# A nanobody against the quinol monooxygenase YgiN

The surface this nanobody covers on YgiN, a quinol monooxygenase from Bacteroidota, consists of one face of a helix, the loop that follows it and the edge of a neighbouring sheet. It mixes exposed hydrophobic side chains with charged residues and backbone carbonyls.

Target sequence: MIQSKENIVITATYQVGEENLPVVLELLRQVQSLSVLESGCMYYQAHQTMENPGEIFLYEIYENEKALNQHRLSQHFQEIVVQQIVPLLQSRNVSILKPII

Starting nanobody: QVQLVESGGGLVQAGGSLRLSCAASGYTDSLEVMGWFRQAPGKEREGVAAMELSDGSTLYADSVKGRFTISRDKGKNTVYLQMDSLKPEDTATYYCAARADIGAPGSRAHWGQGTQVTVSS

The two are predicted to dock like this:
Amino acid sequence: MIQSKENIVITATYQVGEENLPVVLELLRQVQSLSVLESGCMYYQAHQTMENPGEIFLYEIYENEKALNQHRLSQHFQEIVVQQIVPLLQSRNVSILKPII
Amino acid sequence: QVQLVESGGGLVQAGGSLRLSCAASGYTDSLEVMGWFRQAPGKEREGVAAMELSDGSTLYADSVKGRFTISRDKGKNTVYLQMDSLKPEDTATYYCAARADIGAPGSRAHWGQGTQVTVSS
């Protein structure tokens, strides 16, 4: 059984105004620190576009759908991402992806 | 491989204190984050505290801020969770977790076997 076909990939793009950028970056550091300790989290990294500091790209990999669900139900996701980060964003675009081959 | 051993759990009255220890052994040079999770019966496992080992930056769940403190020994391979002003709601199995190579896809956190904390009213 190919394990990579069960993996769930998340990409997210955030647009953040200049005033809120430092707070969002610190909150992302906090959520990353707990997210990488989740047993089903294979990768979690926030990236900042080099030419546009207010554009943040998240790349995440979870072992399977159960692991993704556990991440989204976690208190660090709810308390940091949903309650603190999202209200500070100008926009948020999230894709849930599966490996093709 | 990394092995994590928790200690310091036990029974304590509400308002009391406990200090948990997590000793990491094995291939520990590349550890980047260590932290604590807990799971009460019938509930989901939740993050409690974490520390970035490079600069000592910490974070805490809202439910424990001001009461719990994560710290590390000068040896770098032991982290502690000081738990003050304990409440019955803090009753759970507490697990230590550690992650190396967070920039490498496919790696996984290492977890200890857990230590029981019971807070009586």
């Amino acid at each position: 059984m190919i394990q990579s076909k069960e993996n769930i990939v998340i990409t997210a793009t955030y647009q953040v105004g200049e005033e809120n950028l430092p707070v969002v970056l610190e909150l992302l550091r906090q959520v990353q620190s707990l997210s990488v300790l989740e047993s089903g989290c294979m990768y979690y990294q926030a990236h900042q576009t080099m030419e546009n500091p207010g554009e943040i790209f998240l790349y995440e990999i979870y072992e399977n759908e159960k692991a993704l669900n556990q991440h989204r139900l976690s208190q660090h996701f709810q308390e940091i991402v949903v309650q603190q980060i999202v209200p500070l964003l100008q926009s948020r675009n999230v894709s849930i992806l599966k490996p093709i081959i | 491989q990394v092995q994590l051993v928790e200690s310091g759990g036990g029974l304590v009255q509400a308002g009391g204190s406990l200090r948990l220890s997590c000793a990491a052994s094995g291939y520990t040079d590349s550890l980047e984050v260590m932290g604590w999770f807990r799971q009460a019966p019938g509930k989901e496992r939740e993050g409690v505290a974490a520390m970035e080992l490079s600069d000592g930056s910490t974070l805490y769940a809202d439910s424990v801020k001001g009461r719990f403190t994560i710290s590390r020994d000068k040896g770098k391979n032991t982290v502690y969770l000081q738990m003050d002003s304990l409440k019955p709601e803090d009753t759970a199995t507490y697990y230590c977790a550690a992650r190396a190579d967070i920039g490498a896809p496919g790696s996984r956190a290492h977890w200890g076997q857990g230590t029981q904390v019971t807070v009586s009213s």

Residues are numbered sequentially along each chain, not by an antibody scheme. Every structure and outcome here is computed, with no experiment behind it.

At the start, the binder's CDR2 lies along the helix near target R29, Q30 and L34. Binder V33, F37, A97 and A109 gather around target L37, and CDR3 continues past target V36 to M42 and Y43. Each round makes substitutions in the running best, initially this starting design.

## Round 1: V33Y and R99F

With V33Y and R99F, predicted binding drops sharply. Binder V33, in CDR1, rests against target S33, V36 and L37, while R99, in CDR3, hydrogen-bonds to the backbone of target V36, C41 and M42. The variant has no reliable pose to inspect, but phenylalanine cannot donate those bonds, and tyrosine may be too large for valine's place.

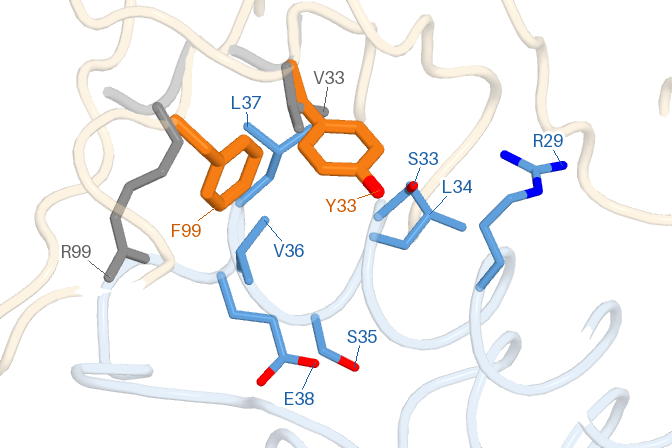
R99F and V33Y, overlaid on the earlier pose near target S33, V36 and L37, with old side chains gray, new ones orange and target residues blue. In every panel, a dashed line is a polar contact in that particular model; the description keeps to bonds found in a majority of the models.

## Round 2: A97F and A109M

When A97F and A109M are set against the running best, the predicted advantage lies heavily with the running best. Both CDR3 alanines touch target L37, and the variant cannot be placed with confidence. Where a methyl group already reaches the target, larger side chains plausibly have no room.

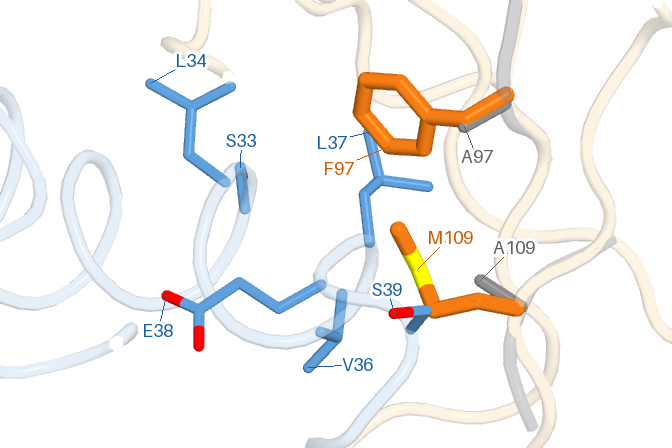
A109M and A97F, overlaid on the earlier pose near target L34, V36 and L37.

## Round 3: L59N and A109V

The predicted affinity of the L59N, A109V variant sinks below that of the running best. Binder N59 still meets target Q30 and L34, and V109 still meets target L37. Binder R99 gains contact with target M42, but binder V33, F37 and A97 lose contacts along the helix. An amide may suit the leucine surface poorly, or valine may nudge its neighbours away.

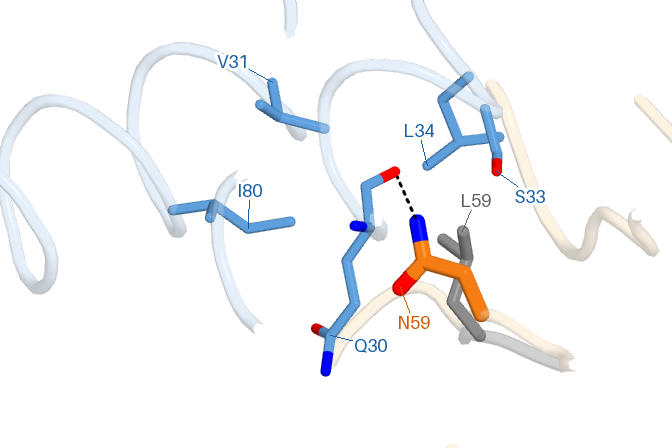
L59N beside target Q30, L34 and I80.

## Round 4: A50G, S57D and A97D

The computed consequence of A50G, S57D and A97D is greatly weakened binding. No dependable pose emerges, and each substitution is suspect. Glycine removes the methyl that touches target L34, and D97 brings a charge to hydrophobic target L37. Binder position 57 only grazes target R29, and an aspartate there might be repelled by the nearby target E26.

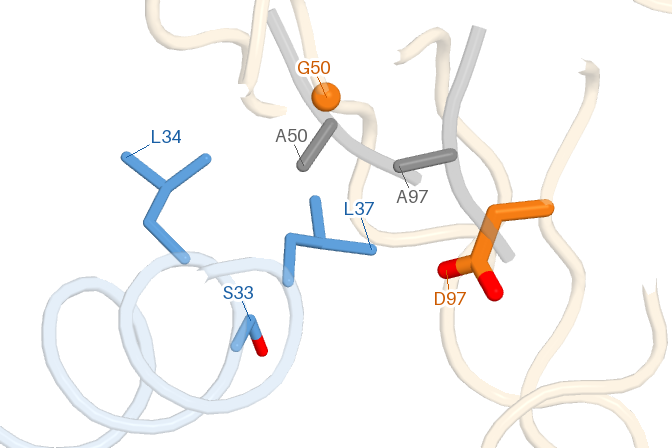
A50G and A97D near target S33, L34 and L37.

## Round 5: A98W and I102F

A98W and I102F loosen the binder's modelled hold. Binder position 98 remains marginal to target L37. F102 keeps the isoleucine's contact with target V36 and adds Y43 and Y44, but binder P105 loses target Y43 and binder A50 loses target L34. The ring may simply displace existing contacts, although the tryptophan could also be responsible.

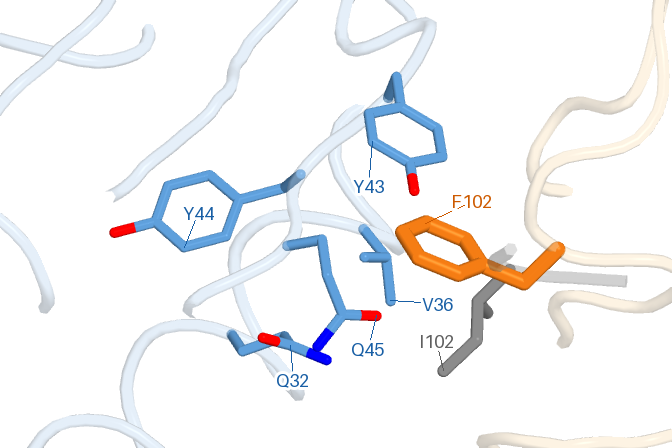
I102F beside target V36, Y43 and Y44.

## Round 6: S57R and R108K

The predicted effect of S57R and R108K on binding is favorable. Where serine hardly reached the target, binder R57 forms a salt bridge with target E26 and lies against target R29, despite their like charges. Binder K108 keeps the arginine's contact with target M42 and adds a salt bridge to target E63. Either new ion pair could supply the gain. Both substitutions enter the running best.

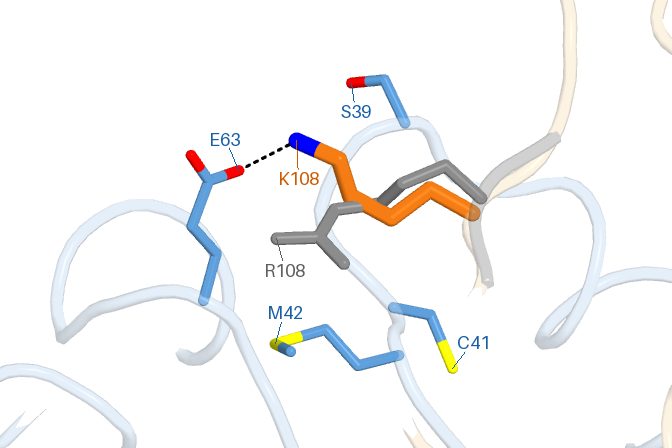
R108K near target M42 and E63.

## Round 7: V33I, G103L and P105L

Predicted binding goes down with V33I, G103L and P105L. Binder I33 adds target V36 to the valine's current partners, S33 and L37. Binder L103 reaches target Q45, and L105 touches target M1 as well as Y43. However, the backbone hydrogen bond between binder G106 and target M42 disappears, as does the packing of binder K108 against that methionine. The leucines may pull CDR3 out of register with the strand.

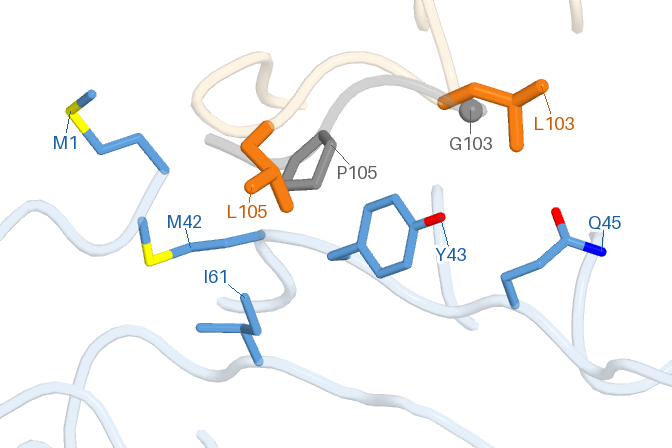
P105L and G103L near target M1, Y43 and Q45.

## Round 8: R99W and P105Y

R99W with P105Y, compared with the running best, is at a large predicted disadvantage and yields no trustworthy pose. Tyrosine replaces a compact proline that rests on target Y43. Tryptophan, with its lone NH, is unlikely to reproduce the arginine's spread of hydrogen bonds to the backbone of target V36, C41 and M42.

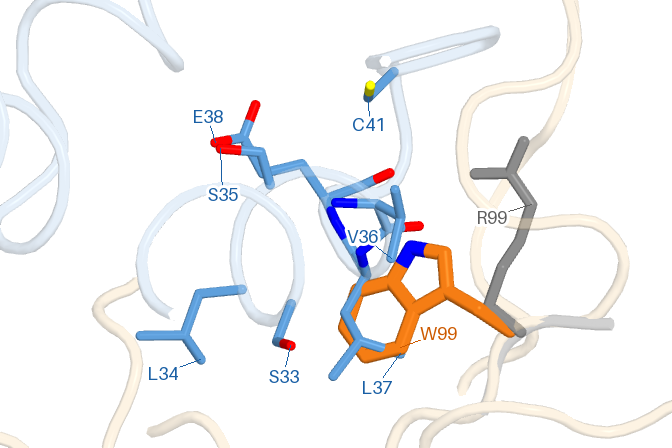
R99W, overlaid on the earlier pose near target V36, L37 and C41.

## Round 9: V33T and I102L

The V33T, I102L variant's expected affinity falls far below that of the running best. Binder T33 keeps target L37 but loses target S33. L102 still touches target V36, yet the backbone bond from binder G106 to target M42 is gone. Threonine has valine's shape with a hydroxyl in place of a methyl, which may be costly beside a leucine, though the two substitutions cannot be separated here.

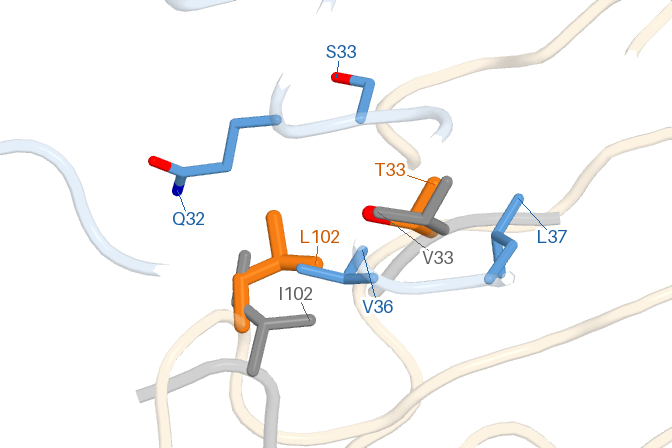
V33T and I102L near target S33, V36 and L37.

## Round 10: G35A and G103F

G35A and G103F result in much weaker predicted binding, with no convincing pose. The binder glycines only skim the target, G35 at L37 and G103 at Y43, so their contacts do not explain the loss. They may provide clearance or backbone conformations that other residues cannot.

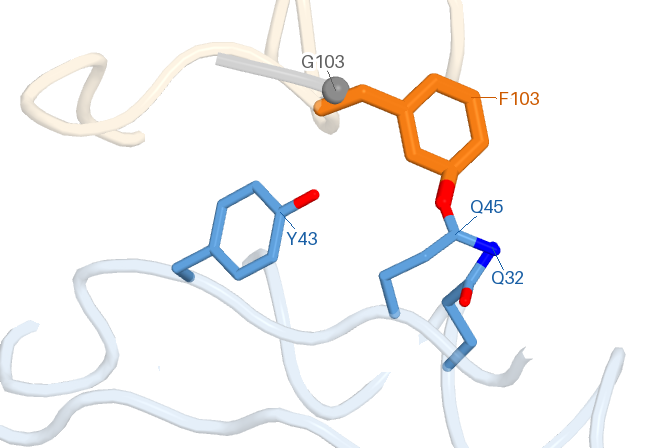
G103F near target Q32, Y43 and Q45.

## Round 11: V33I, P105I and S107T

With V33I, P105I and S107T, the modelled hold becomes tighter. Binder I33 again adds target V36, and I105 extends the proline's contact with target Y43 to M1 and I61. Position 107 stays peripheral to target C41 and M42. Broader hydrophobic contact seems to outweigh the loss of binder A50's contact with target L34 and of R57's bridge to target E26. Since V33I also appears in round 7, the contrast lies in CDR3. All three substitutions are carried forward.

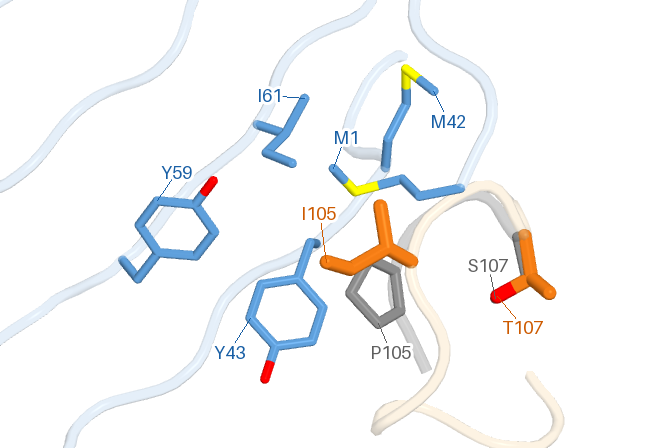
P105I and S107T near target M1, M42, Y43 and I61.

## Round 12: I33A, T58A and G106R

The computed effect of I33A, T58A and G106R is strongly unfavorable, and the pose is unresolved. Alanine removes most of the binder side chain that spans target S33, V36 and L37. Binder T58 and G106 bond through their backbones to target R29 and M42, respectively. Such bonds can survive substitution, but an arginine may not fit where glycine approaches the strand so closely.

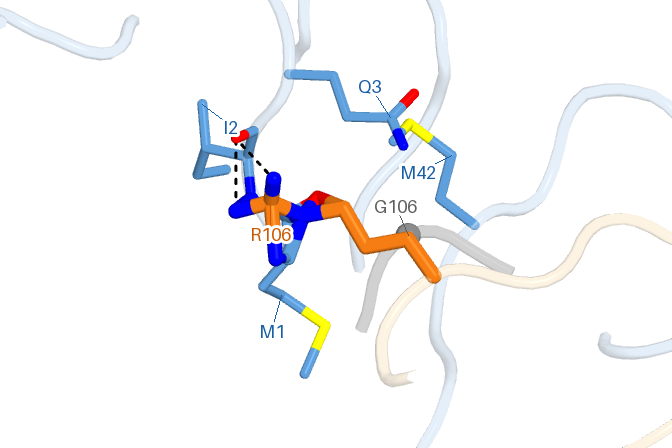
G106R near target M1, Q3 and M42.

## Round 13: I33T and K108R

Predicted binding falls steeply with I33T and K108R. Binder R108 retains both target M42 and the salt bridge to E63, whereas T33 gives up target S33 and V36, keeping only L37. Binder T58 also loses its bond to target R29. A few contacts return, including binder R57's bridge to target E26, without compensating. Taken with round 9, this makes threonine at 33 the likelier cause.

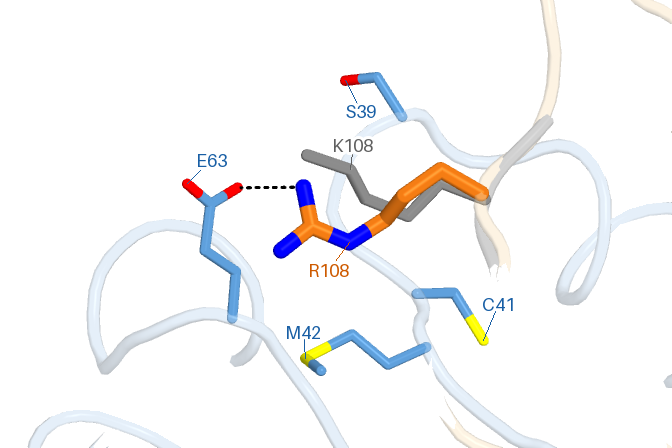
K108R near target M42 and E63.

## Round 14: T58P and L59V

Between the T58P, L59V variant and the running best, the predicted advantage goes to the variant. Binder P58 preserves the backbone hydrogen bond to target R29, and V59 keeps the leucine's partners, target Q30 and L34. Binder A50 now meets target S33 and L34, and F37 reaches target E38, although I33 loses target V36. A stiffer, more compact CDR2 may settle closer to the helix. Both substitutions join the running best.

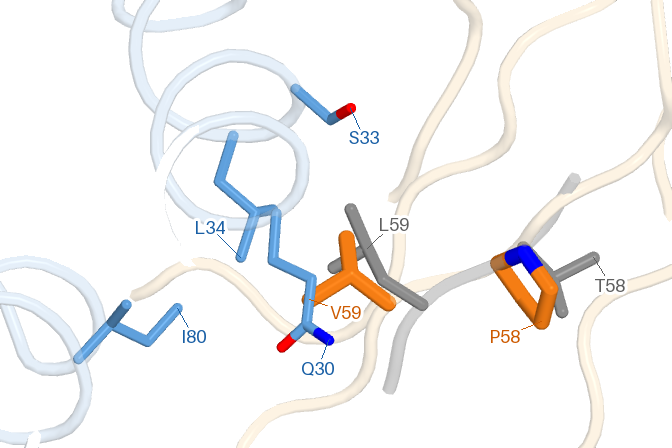
L59V and T58P near target Q30, S33 and L34.

## Round 15: A50Y and A98I

Predicted affinity for the A50Y, A98I variant lies far beneath that of the running best. Binder Y50 adds target Q30 to the alanine's S33 and L34, while position 98 still only brushes target L37. Binder F37 loses target L34 and E38, and binder E52 no longer lies against target R29. The tyrosine may act as a wedge, making its own contact at its neighbours' expense.

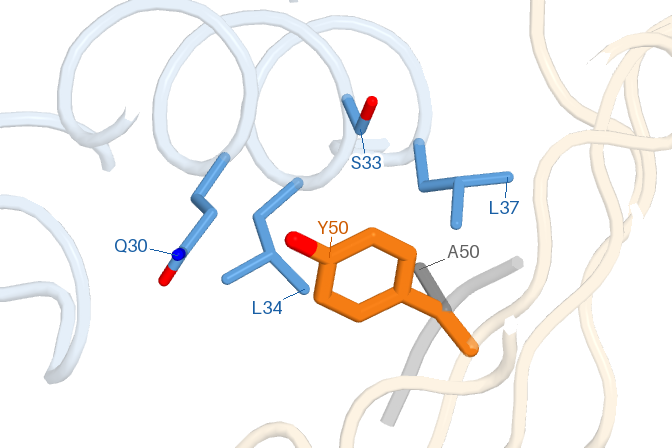
A50Y beside target Q30, S33 and L34.

## Round 16: R99K, G103V and A109L

The modelled consequence of R99K, G103V and A109L is weakened binding. Binder K99 bonds to the backbone of target V36 and C41 but misses M42, suggesting that an amine cannot span what a guanidinium group does. V103 stays marginal, and L109 adds target S39 to L37. Binder I33 regains target V36, but the losses include binder K108's salt bridge to target E63 and binder E46's contact with target Q75.

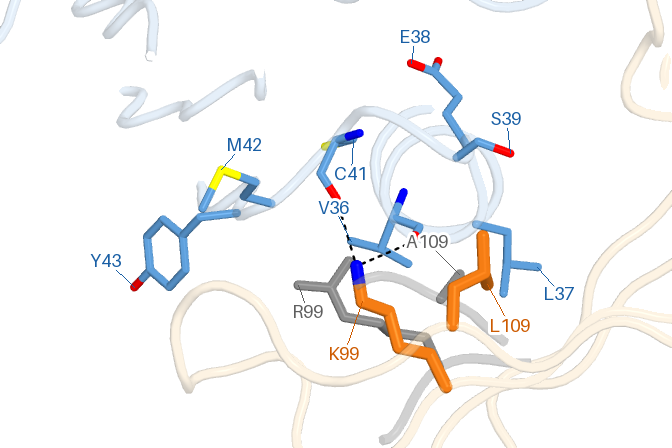
R99K and A109L near target V36, L37, C41 and M42.

## Round 17: R57S and R99E

R57S and R99E leave the predicted hold much looser. Serine gives up binder R57's salt bridge to target E26, which is present again in the running best, and scarcely reaches target R29. Binder E99 makes no stable contact with the target, as expected of a carboxylate that cannot donate hydrogen bonds to backbone carbonyls.

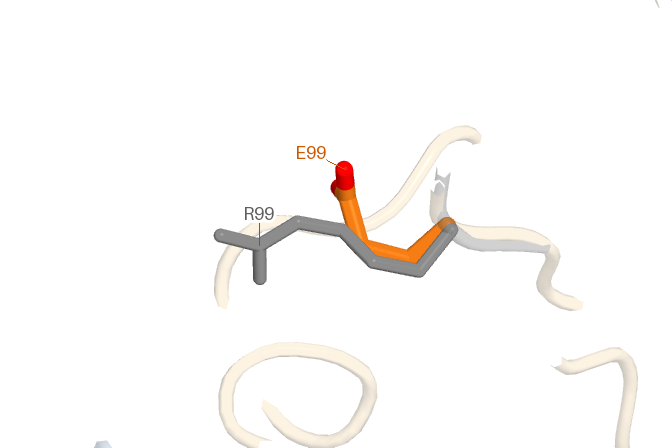
R99E, with the old binder overlaid on the new pose and no target residue close enough to draw.

## Round 18: R57W, I102V and T107D

The predicted effect of R57W, I102V and T107D is unfavorable. Binder W57 lies against target R29 and Q30 but cannot form the salt bridge to E26. The shorter V102 largely withdraws from target V36, and D107 remains peripheral. Binder D55 gains a salt bridge to target R29, while binder F37, A50 and E52 lose packing along the helix. The cost is probably shared.

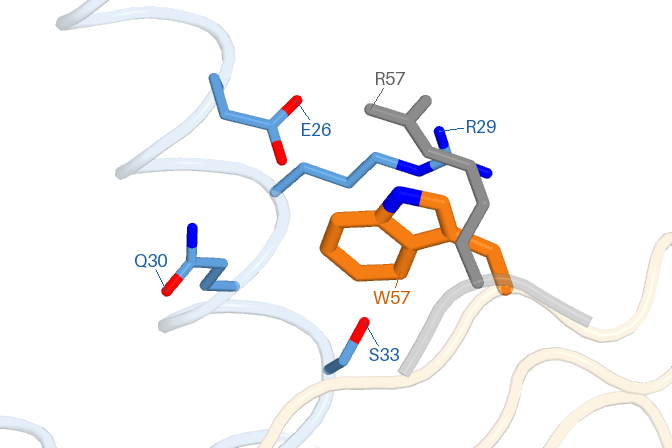
R57W near target E26, R29 and Q30.

## The final design

The best design overall is the variant from round 14, carrying V33I, S57R, T58P, L59V, P105I, S107T and R108K. Its interface is confidently modelled, and it is predicted to bind far better than the starting design.

Final nanobody: QVQLVESGGGLVQAGGSLRLSCAASGYTDSLEIMGWFRQAPGKEREGVAAMELSDGRPVYADSVKGRFTISRDKGKNTVYLQMDSLKPEDTATYYCAARADIGAIGTKAHWGQGTQVTVSS

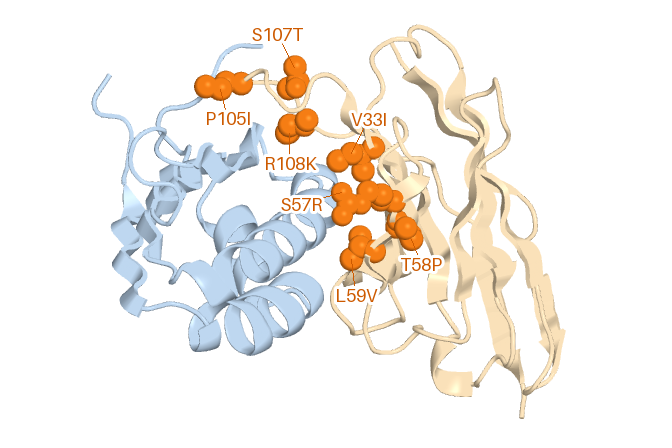
The final complex, with the target pale blue, the binder pale orange and the side chains that differ from the start as orange spheres.

## What this target wants from a binder

Substitutions were always tested in groups, so the preference at any one position is an inference.

At the centre, the predictions favor a close hydrophobic fit around target L34, V36 and L37. On the binder, that means isoleucine or valine at 33, phenylalanine at 37, isoleucine at 102, a compact aliphatic residue at 59 and alanines at 50, 97 and 109. Proline at 58 goes well with valine at 59, and isoleucine at 105 suits target Y43 and I61.

They also favor arginine at binder 99, to bond with the target backbone at V36, C41 and M42. Around the rim they favor complementary charges: binder R57 for target E26, binder E52 for target R29 and binder K108 for target E63.

The predictions disfavor replacing binder R99, putting threonine, alanine or tyrosine at 33, enlarging the alanines at 50, 97, 98 and 109, and adding side chains to the glycines at 35, 103 and 106. On this surface, a larger residue often gains a contact of its own while the rest of the binder loses others.